# Recognition of a Bacteroidales flavodoxin domain by a helical minibinder

The target was a flavodoxin domain-containing protein from Bacteroidales, possibly represented here by a single domain. Its binding site was a largely helical surface, rich in methionine and bordered by charged residues, with a short stretch of strand and loop alongside.

Target sequence: MNTLIIYGSQYGSTKRYAQHLSETTGIEAVDYKHTKDIEGYDRIVFMGGLYAGGVLGLKKTVDKMADGQELIIVTVGVTDPNETAYFSEIRKSIKAKIPASLYNEEKIFHLRGAIDYSQLDMKHRLMMSMFHKMVQKMPEEQRTADAKAMLETYGQKADFVDFSALEQINIS

Starting minibinder, 73 residues: GEDLLKLFSEEEIAEMVRFFARLLRPIARRFGEKVLKKWYRVMREEFERVFGRGNPKIDRKLEKMYEEIKAEI

A model of the two together, with the target as the first chain:
Amino acid sequence: MNTLIIYGSQYGSTKRYAQHLSETTGIEAVDYKHTKDIEGYDRIVFMGGLYAGGVLGLKKTVDKMADGQELIIVTVGVTDPNETAYFSEIRKSIKAKIPASLYNEEKIFHLRGAIDYSQLDMKHRLMMSMFHKMVQKMPEEQRTADAKAMLETYGQKADFVDFSALEQINIS
Amino acid sequence: GEDLLKLFSEEEIAEMVRFFARLLRPIARRFGEKVLKKWYRVMREEFERVFGRGNPKIDRKLEKMYEEIKAEI
């Protein structure tokens, strides 16, 4: 099956996952900003960072895909993948943004990534500071899974990358 | 302050609002309008502290987000 790995990476951990998968499978991995003629592949493995507004680069990639292609979606973020209610909402958002023919619940995977607050630009630091102050005031039972993950990693360098999690992505 | 606002484009402000909407939306669905309104007020106060009060571009975006989330309950 002719496969291409495409990634959208804001903080680097999504790129690290894509490069590792490429090295272990021999499948080419490319940044979504540099793709061309992707409609010629049987299968696209899209790996995107969870970012404000969704999965980075996903919509631009699916807009270039053709009917009959298979799409595997891998999200990368700091929220624990076992937070099923949170990822149910992420999946609803994905479903609303891509063609129904490309959406397959069994082909969506959630991996844990990394963040280094010292590498954030001023605007992202400001946004995170505002978020942090708000969430600190919340009772724990009202904190969403992503809010809890952000509290745990705020102001720190946190690396939850686990390349063995790529084994759940069944590509041959 | 208001000087800090000059560093942000309209799209960057919209992205910040969308980021906070992702926090509020599940809270609204689980805990309802009363809890949504509480955290919307806290969020609005934080935007005012950082970017200043009475900015119509920010106020309109925040109000639109709140009404959209409330309608989803």

All structures and outcomes here came from a structure prediction model, not from experiment, and may not reflect real binding.

The binder's second and third helices lay against the target segment running from Lys123 to Thr144. Each variant was built on, and compared with, the best design so far, called the template. Mutated residues always belong to the binder, and the partners they touch to the target.

## 1. Positions 12, 20 and 27

The first variant combined Glu12 to Gln, Phe20 to Gln and Ile27 to Val, all in the second helix. Glu12 had formed a salt bridge with Lys123, Phe20 had rested against Met130, Phe131 and Met134, and Ile27 against Met138.

Predicted binding was essentially unchanged, so the starting design remained the template. The salt bridge disappeared and Val27 only grazed Met138, but Gln20 hydrogen-bonded to the backbone of Met127 and Phe131, perhaps offsetting those losses.

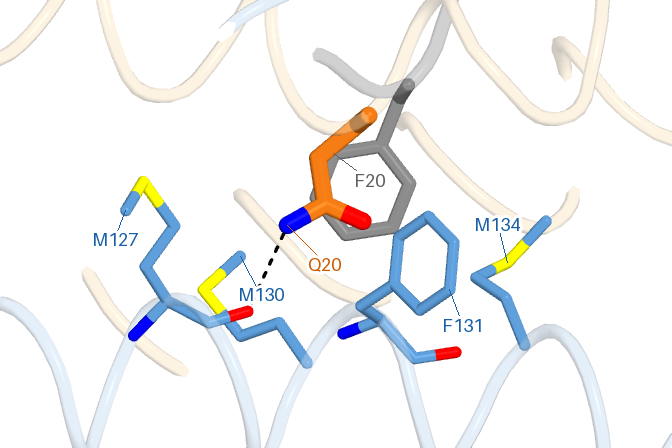
Phe20 to Gln beside target Met127, Met130, Phe131 and Met134, with the old side chain gray, the new one orange and target residues blue. Here and below, any dashes link polar atoms that lie close in one sampled model; a bond that most other predictions lack is treated as absent in the text.

## 2. Positions 8 and 22

Phe8 to Val altered a loop residue lying against Lys123 and Leu126. Arg22 to Val replaced a second-helix residue that skimmed the target's Tyr51 and Ala52.

The variant was neither a better nor a poorer predicted binder, and was set aside. Val8 made no lasting contact, while Val22 met target Gly53 and binder Glu15 hydrogen-bonded to target Tyr51. These gains may have balanced the loss.

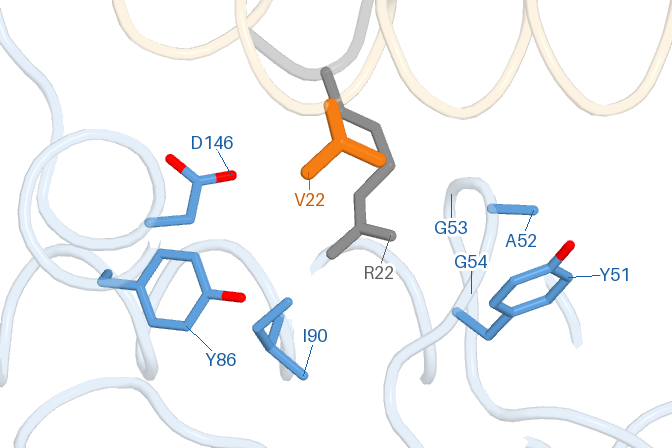
Arg22 to Val near target Tyr51, Ala52, Gly53 and Tyr86.

## 3. Positions 15, 20 and 23

Glu15 to Arg accompanied Phe20 to Leu and Leu23 to Ile. Glu15 had brushed target Tyr51 and Ala52. Phe20 and Leu23 had shared Phe131 and Met134, with Leu23 also reaching Val135 and Met138.

The template stayed, as predicted binding hardly moved. Arg15 remained peripheral, while Leu20 and Ile23 both retained Phe131 and Met134, apparently enough to preserve the nonpolar core.

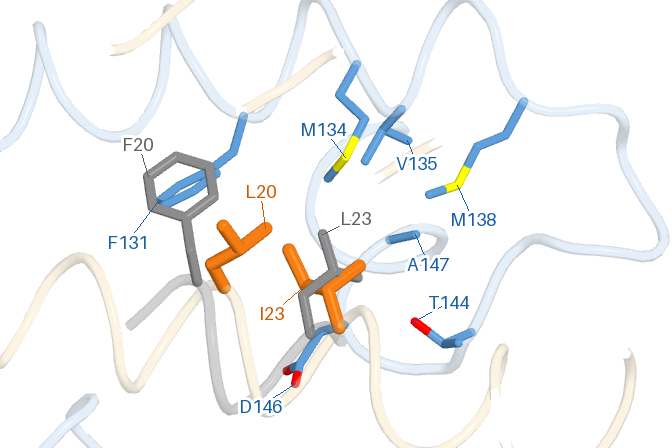
Leu23 to Ile and Phe20 to Leu facing target Phe131, Met134, Val135 and Met138.

## 4. Positions 19, 20 and 29

This variant carried Phe19 to Leu, Phe20 to Leu and Arg29 to Met. Phe19 had spanned target Ala52, Met127, Met128, Phe131 and Met150, next to Phe20 on Met130, Phe131 and Met134. Arg29 had paired with Glu89.

It was a comparable predicted binder and was not retained. The leucines covered less surface but both still met Phe131. Met29 gave up its salt bridge, possibly compensated by a new one between binder Arg22 and target Asp146.

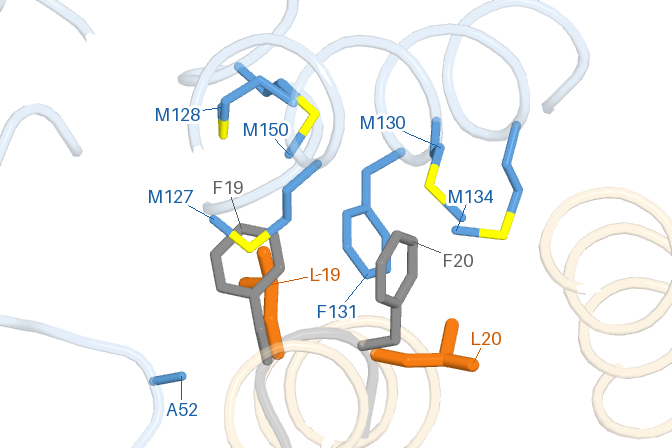
Phe19 to Leu and Phe20 to Leu near target Met127, Met128, Phe131 and Met134.

## 5. Positions 8, 27 and 46

Phe8 to Ile and Ile27 to Leu changed residues touching Lys123 and Leu126, and Met138, respectively. Glu46 to Arg reversed a third-helix charge beside Met130 and Lys133.

The result was a poorer predicted binder, and it was dropped. Ile8 made only faint contact, the binder's first helix lost its hold, and Leu27 shifted to Gln142. Arg46 placed a positive charge near Lys133, so repulsion plausibly contributed.

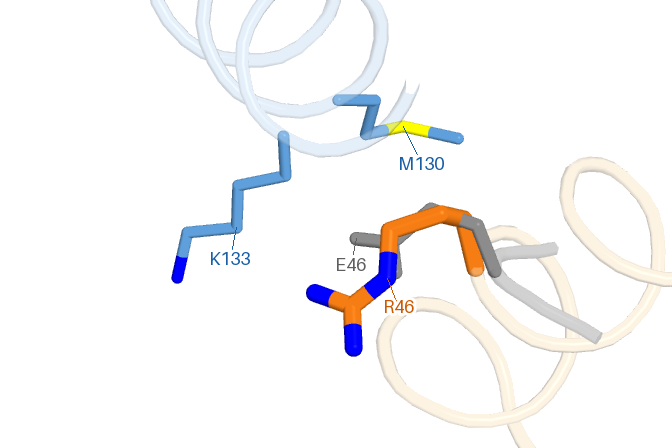
Glu46 to Arg beside target Met130 and Lys133.

## 6. Positions 7, 8 and 30

The mutations were Leu7 to Ile, Phe8 to Tyr and Arg30 to Asn. Leu7 had made a backbone hydrogen bond to Lys123, Phe8 had touched Lys123 and Leu126, and Arg30 had grazed Glu141.

No real change in predicted binding followed, and the template stood. Ile7 traded the hydrogen bond for contact with Met122, and Asn30 lay free. Tyr8 kept both partners, as suits a similar aromatic ring.

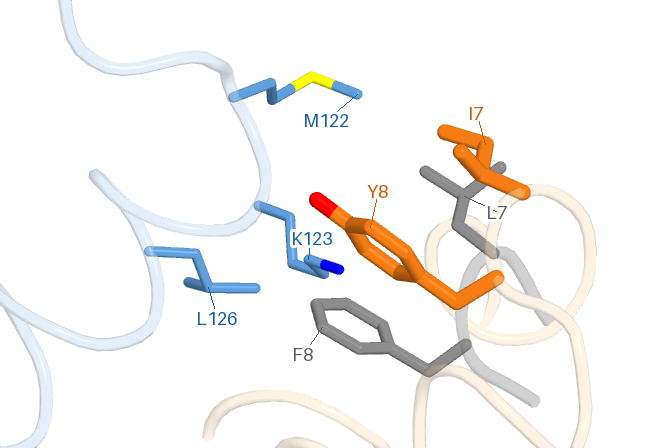
Phe8 to Tyr and Leu7 to Ile near target Met122, Lys123 and Leu126.

## 7. Positions 8 and 46

Phe8 to Asp put a charge where a ring had met Lys123 and Leu126. Glu46 to Phe did the reverse beside Met130 and Lys133.

This was a far poorer predicted binder and was discarded. The model could not place it reliably, so no contacts could be read. A carboxylate near Leu126 and the loss of one near Lys133 were both possible causes.

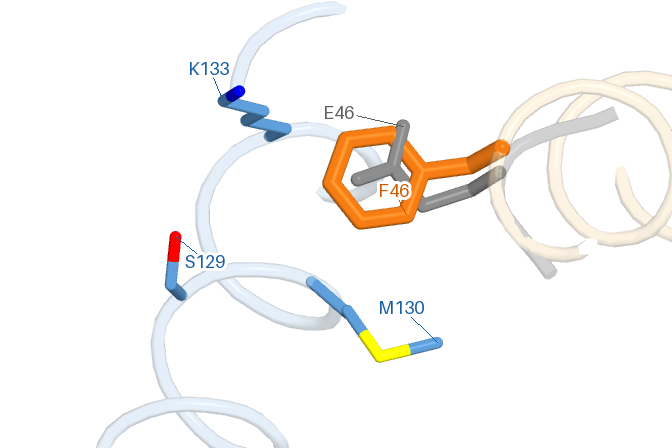
Glu46 to Phe near target Ser129, Met130 and Lys133, with the variant superimposed on the template's pose.

## 8. Positions 15 and 35

Glu15 to Asp and Val35 to Ala shortened residues that had only brushed the target, the former at Tyr51 and Ala52, the latter at Gln142.

Predicted binding held level, leaving the template in place. Asp15 touched target Gly53, and Ala35 still skimmed Gln142. Such marginal residues probably had little to lose.

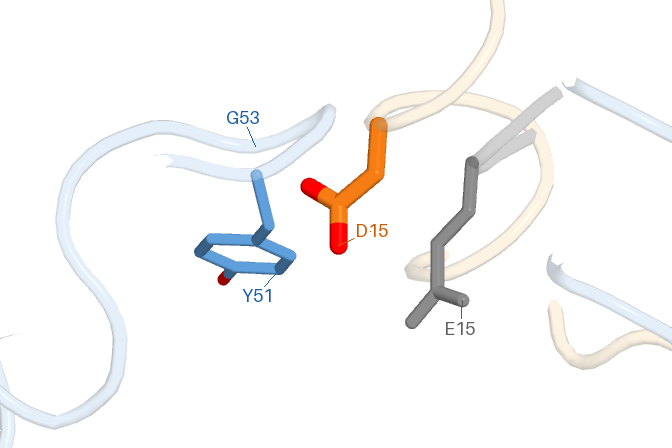
Glu15 to Asp near target Tyr51 and Gly53.

## 9. Positions 7, 23 and 29

Leu7 to Val, Leu23 to Ile and Arg29 to Gln affected, in turn, the backbone bond to Lys123, the nonpolar patch from Phe131 to Met138, and the salt bridge to Glu89.

An equivalent predicted binder resulted and was not adopted. Val7 kept the bond, while Ile23 lost Val135 and Met138. Gln29 left Glu89, and binder Arg22 again paired with target Asp146, perhaps in compensation.

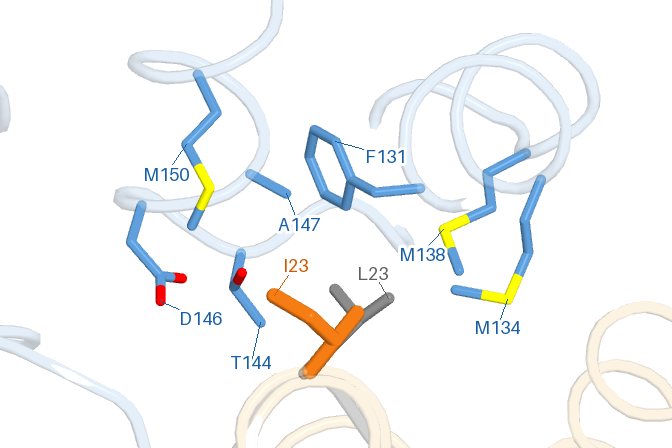
Leu23 to Ile near target Phe131, Met134 and Met138.

## 10. Positions 8, 19 and 23

Phe8 to Met was combined with Phe19 to Leu and Leu23 to Pro. Phe8 had touched Lys123 and Leu126, while the other two had flanked Phe131 from the second helix.

The variant proved a poorer predicted binder and was rejected. Met8 lost Leu126, and Pro23 lost Met134 and Val135. Since Leu19 had been tolerated in variant 4, suspicion fell more on proline, which lacks the amide hydrogen needed within a helix.

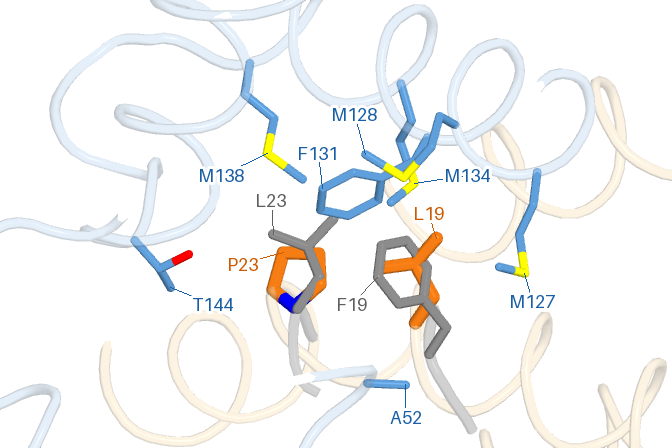
Phe19 to Leu and Leu23 to Pro near target Ala52, Met127, Phe131 and Met138.

## 11. Positions 18 and 22

Arg18 to Gln and Arg22 to Ser removed neighboring charges from the second helix. Arg18 had no persistent partner, and Arg22 had skimmed target Tyr51, Ala52, Gly54, Tyr86 and Ile90.

This was a better predicted binder and became the template. Both new residues touched target Ala52, and binder Glu15 hydrogen-bonded to target Tyr51. That bond had also appeared in variant 2 without a net gain, so the closer fit of shorter polar side chains may have mattered more. Neither mutation was tested alone.

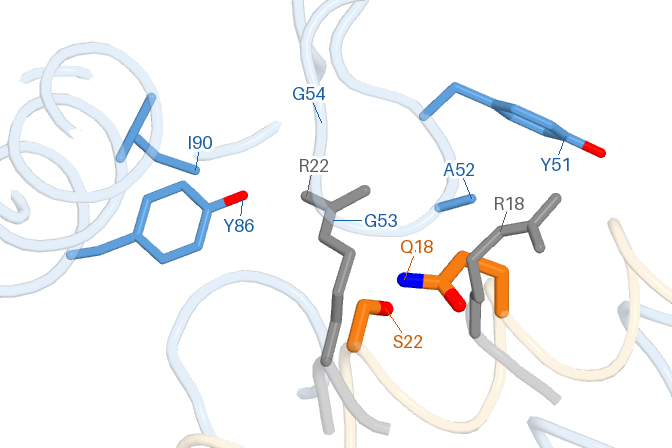
Arg22 to Ser and Arg18 to Gln near target Tyr51, Ala52 and Gly53.

## 12. Positions 19, 20 and 51

Phe19 to Tyr and Phe20 to Tyr added hydroxyls to the rings around Phe131. Phe51 to Met changed a third-helix contact with Met130.

The variant matched the template as a predicted binder without replacing it. Tyr19 lost Met127 and Met128, and Tyr20 lost Met130. Both still touched Phe131, however, and binder Met51 kept Met130, which seemingly sufficed.

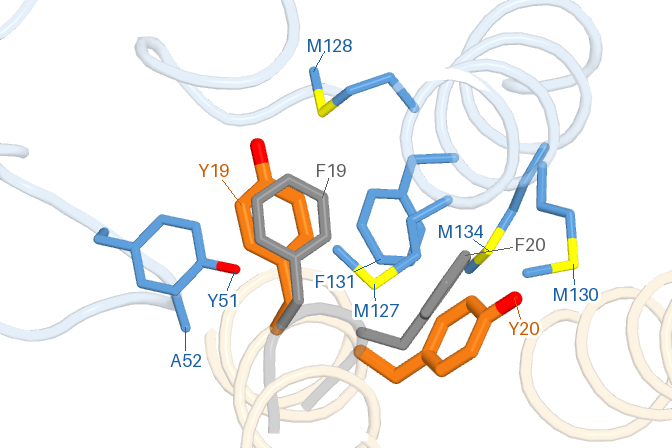
Phe19 to Tyr and Phe20 to Tyr near target Met127, Met130, Phe131 and Met134.

## 13. Positions 12 and 30

Glu12 to Asp shortened the acid paired with Lys123, and Arg30 to Phe replaced a residue grazing Glu141.

Predicted binding was much the same, and neither mutation was kept. Asp12 preserved the salt bridge and Phe30 found no regular partner, so the interface chemistry had changed little.

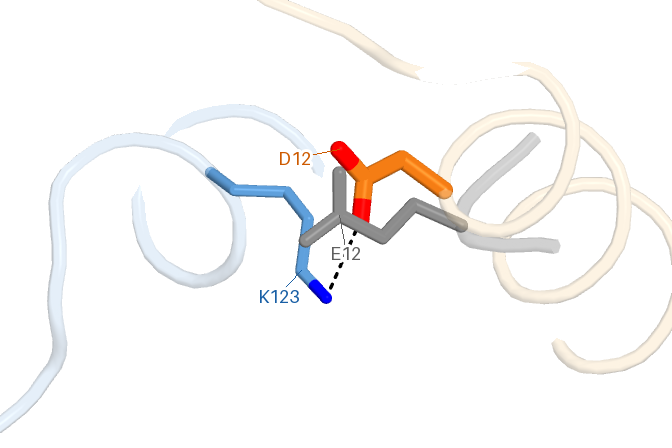
Glu12 to Asp beside target Lys123.

## 14. Positions 16 and 18

Met16 to Leu and Gln18 to Leu changed residues that had touched Met127 and Met130, and target Ala52, respectively.

The template remained, with no appreciable difference in predicted binding. Leu18 drew back from Ala52, while Leu16 kept both methionines, suggesting that another nonpolar chain could serve there.

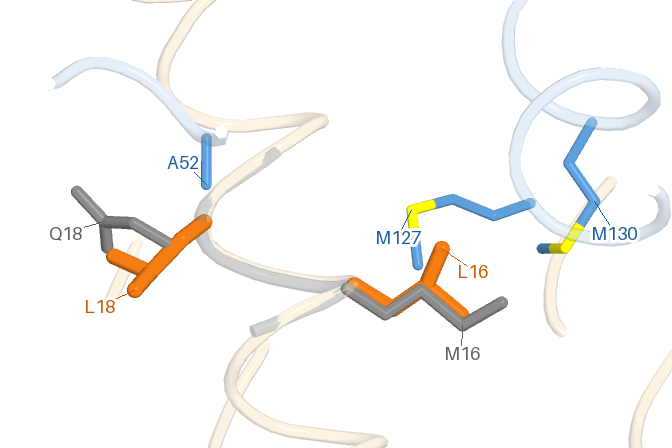
Met16 to Leu and Gln18 to Leu near target Ala52, Met127 and Met130.

## 15. Positions 16, 20 and 46

Met16 to Pro, Phe20 to Trp and Glu46 to Ser all involved neighbors of Met130. The old residues had also touched Met127, Phe131 and Met134, and Lys133, respectively.

A far poorer predicted binder emerged and was abandoned. Pro16 lost Met130 and Ser46 lost Lys133, whereas Trp20 retained its partners. Helix distortion by proline and removal of the acid were plausible causes, though crowding by tryptophan could not be excluded.

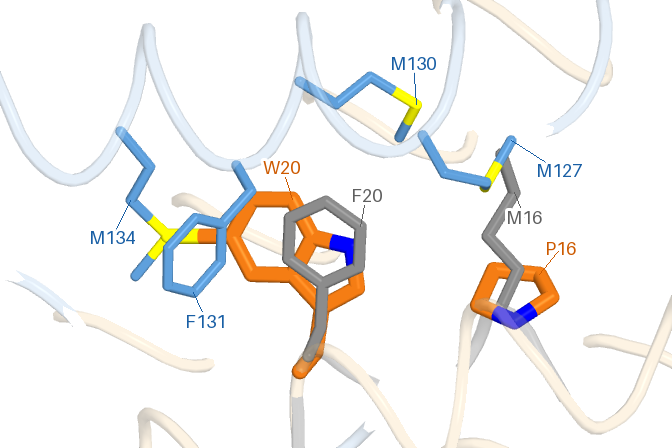
Phe20 to Trp and Met16 to Pro near target Met127, Met130, Phe131 and Met134.

## 16. Positions 12, 23 and 55

Glu12 to Asp returned, with Leu23 to Phe and Asn55 to Ser. Glu12 had paired with Lys123, and Leu23 had touched Phe131, Met134, Val135 and Met138. Asn55 lay in a loop without target contacts.

The combination was a better predicted binder, and all three mutations entered the template. Phe23 kept leucine's partners and also reached Ala147, while binder Leu7 and Phe8 gained Met122. Asp12 had brought no gain in variant 13 and Ser55 touched nothing, so fuller packing by the ring was the likeliest, though unproven, explanation.

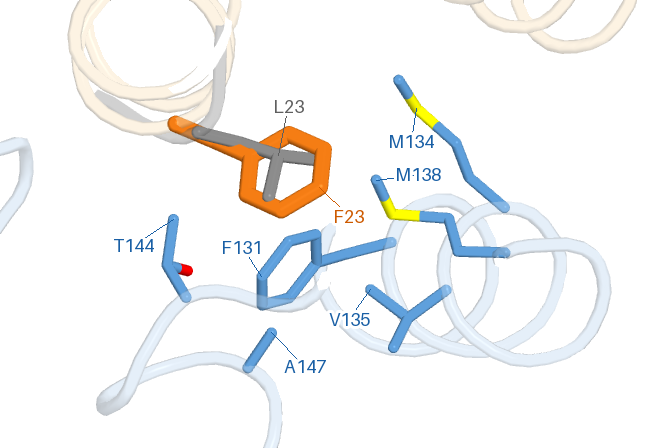
Leu23 to Phe among target Phe131, Met134, Val135, Met138 and Ala147.

## 17. Positions 31 and 35

Phe31 to Tyr and Val35 to Ala lay near Gln142, which Phe31 had leaned against and Val35 had only brushed.

As a predicted binder the variant was on a par with the template, which stayed. Tyr31 added a hydrogen bond to the Glu141 backbone, and Ala35 lost contact. An edge hydrogen bond competes with water, which may explain the absence of a gain.

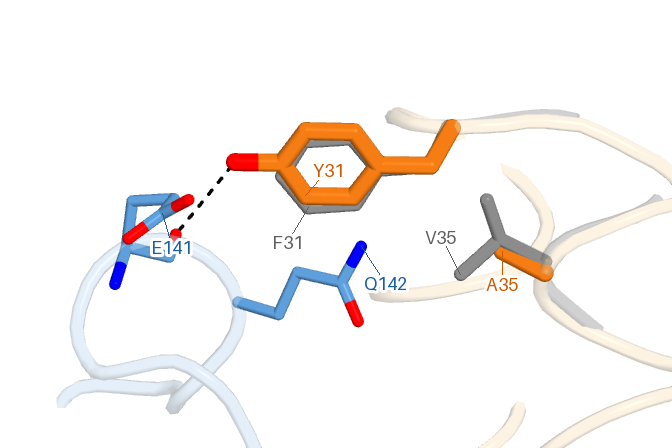
Phe31 to Tyr and Val35 to Ala near target Glu141 and Gln142.

## 18. Positions 1, 16 and 73

Gly1 to Ser and Ile73 to Leu changed the binder's ends, both clear of the target. Met16 to Ile altered a contact with Met127 and Met130.

Predicted binding again stayed level, and the template was kept. The ends remained free, while Ile16 held Met127 and exchanged Met130 for Lys123, apparently an even trade.

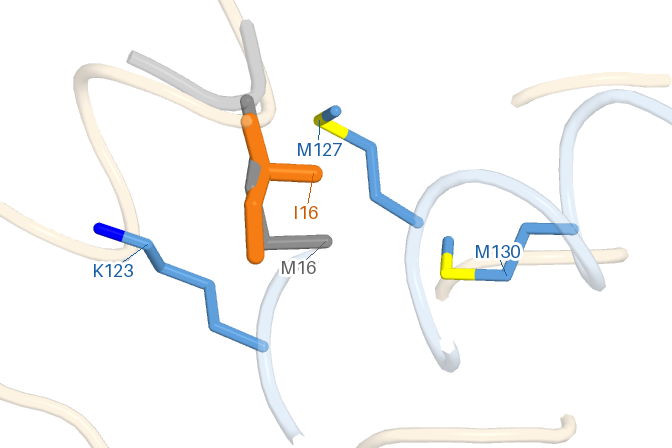
Met16 to Ile near target Lys123, Met127 and Met130.

## The resulting design

Variant 16 was the best overall, a far better predicted binder than the starting design, with a confidently modelled interface. It carried Glu12 to Asp, Arg18 to Gln, Arg22 to Ser, Leu23 to Phe and Asn55 to Ser.

Final sequence: GEDLLKLFSEEDIAEMVQFFASFLRPIARRFGEKVLKKWYRVMREEFERVFGRGSPKIDRKLEKMYEEIKAEI

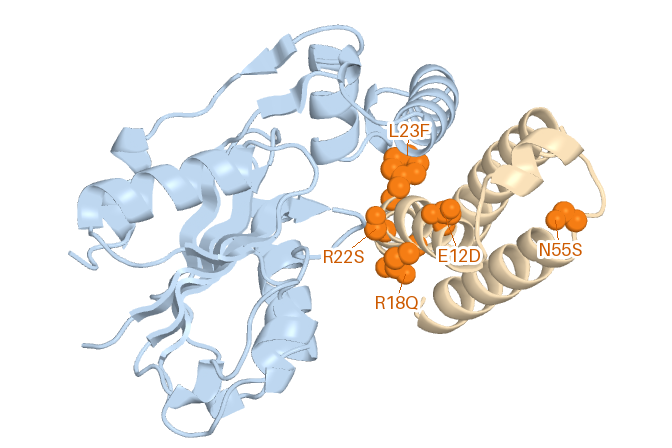
The final complex, with the target pale blue, the binder pale orange and side chains differing from the start shown as orange spheres.

## What the predictions favored

The interface rested on nonpolar coverage of target Met127, Met130, Phe131, Met134 and Met138. Binder positions 16, 19, 20 and 23 supplied its center, supported by Trp39, Met43, Phe47, Val50 and Phe51. The predictions favored phenylalanine at 23, while 16, 19 and 20 accepted several medium or aromatic side chains, and 20 even glutamine.

Beside target Ala52, the predictions favored shorter, neutral polar residues at binder positions 18 and 22 over arginines. An aromatic residue at 8 maintained contact with target Leu126, although valine was tolerated. Acids at 12 and 46 complemented target Lys123 and Lys133, but the salt bridge at 12, like that from Arg29 to target Glu89, appeared dispensable.

The changes to avoid were proline within the second helix, replacement of Glu46 and possibly an acid at 8. Every variant containing one was a poorer predicted binder, though each also carried other mutations.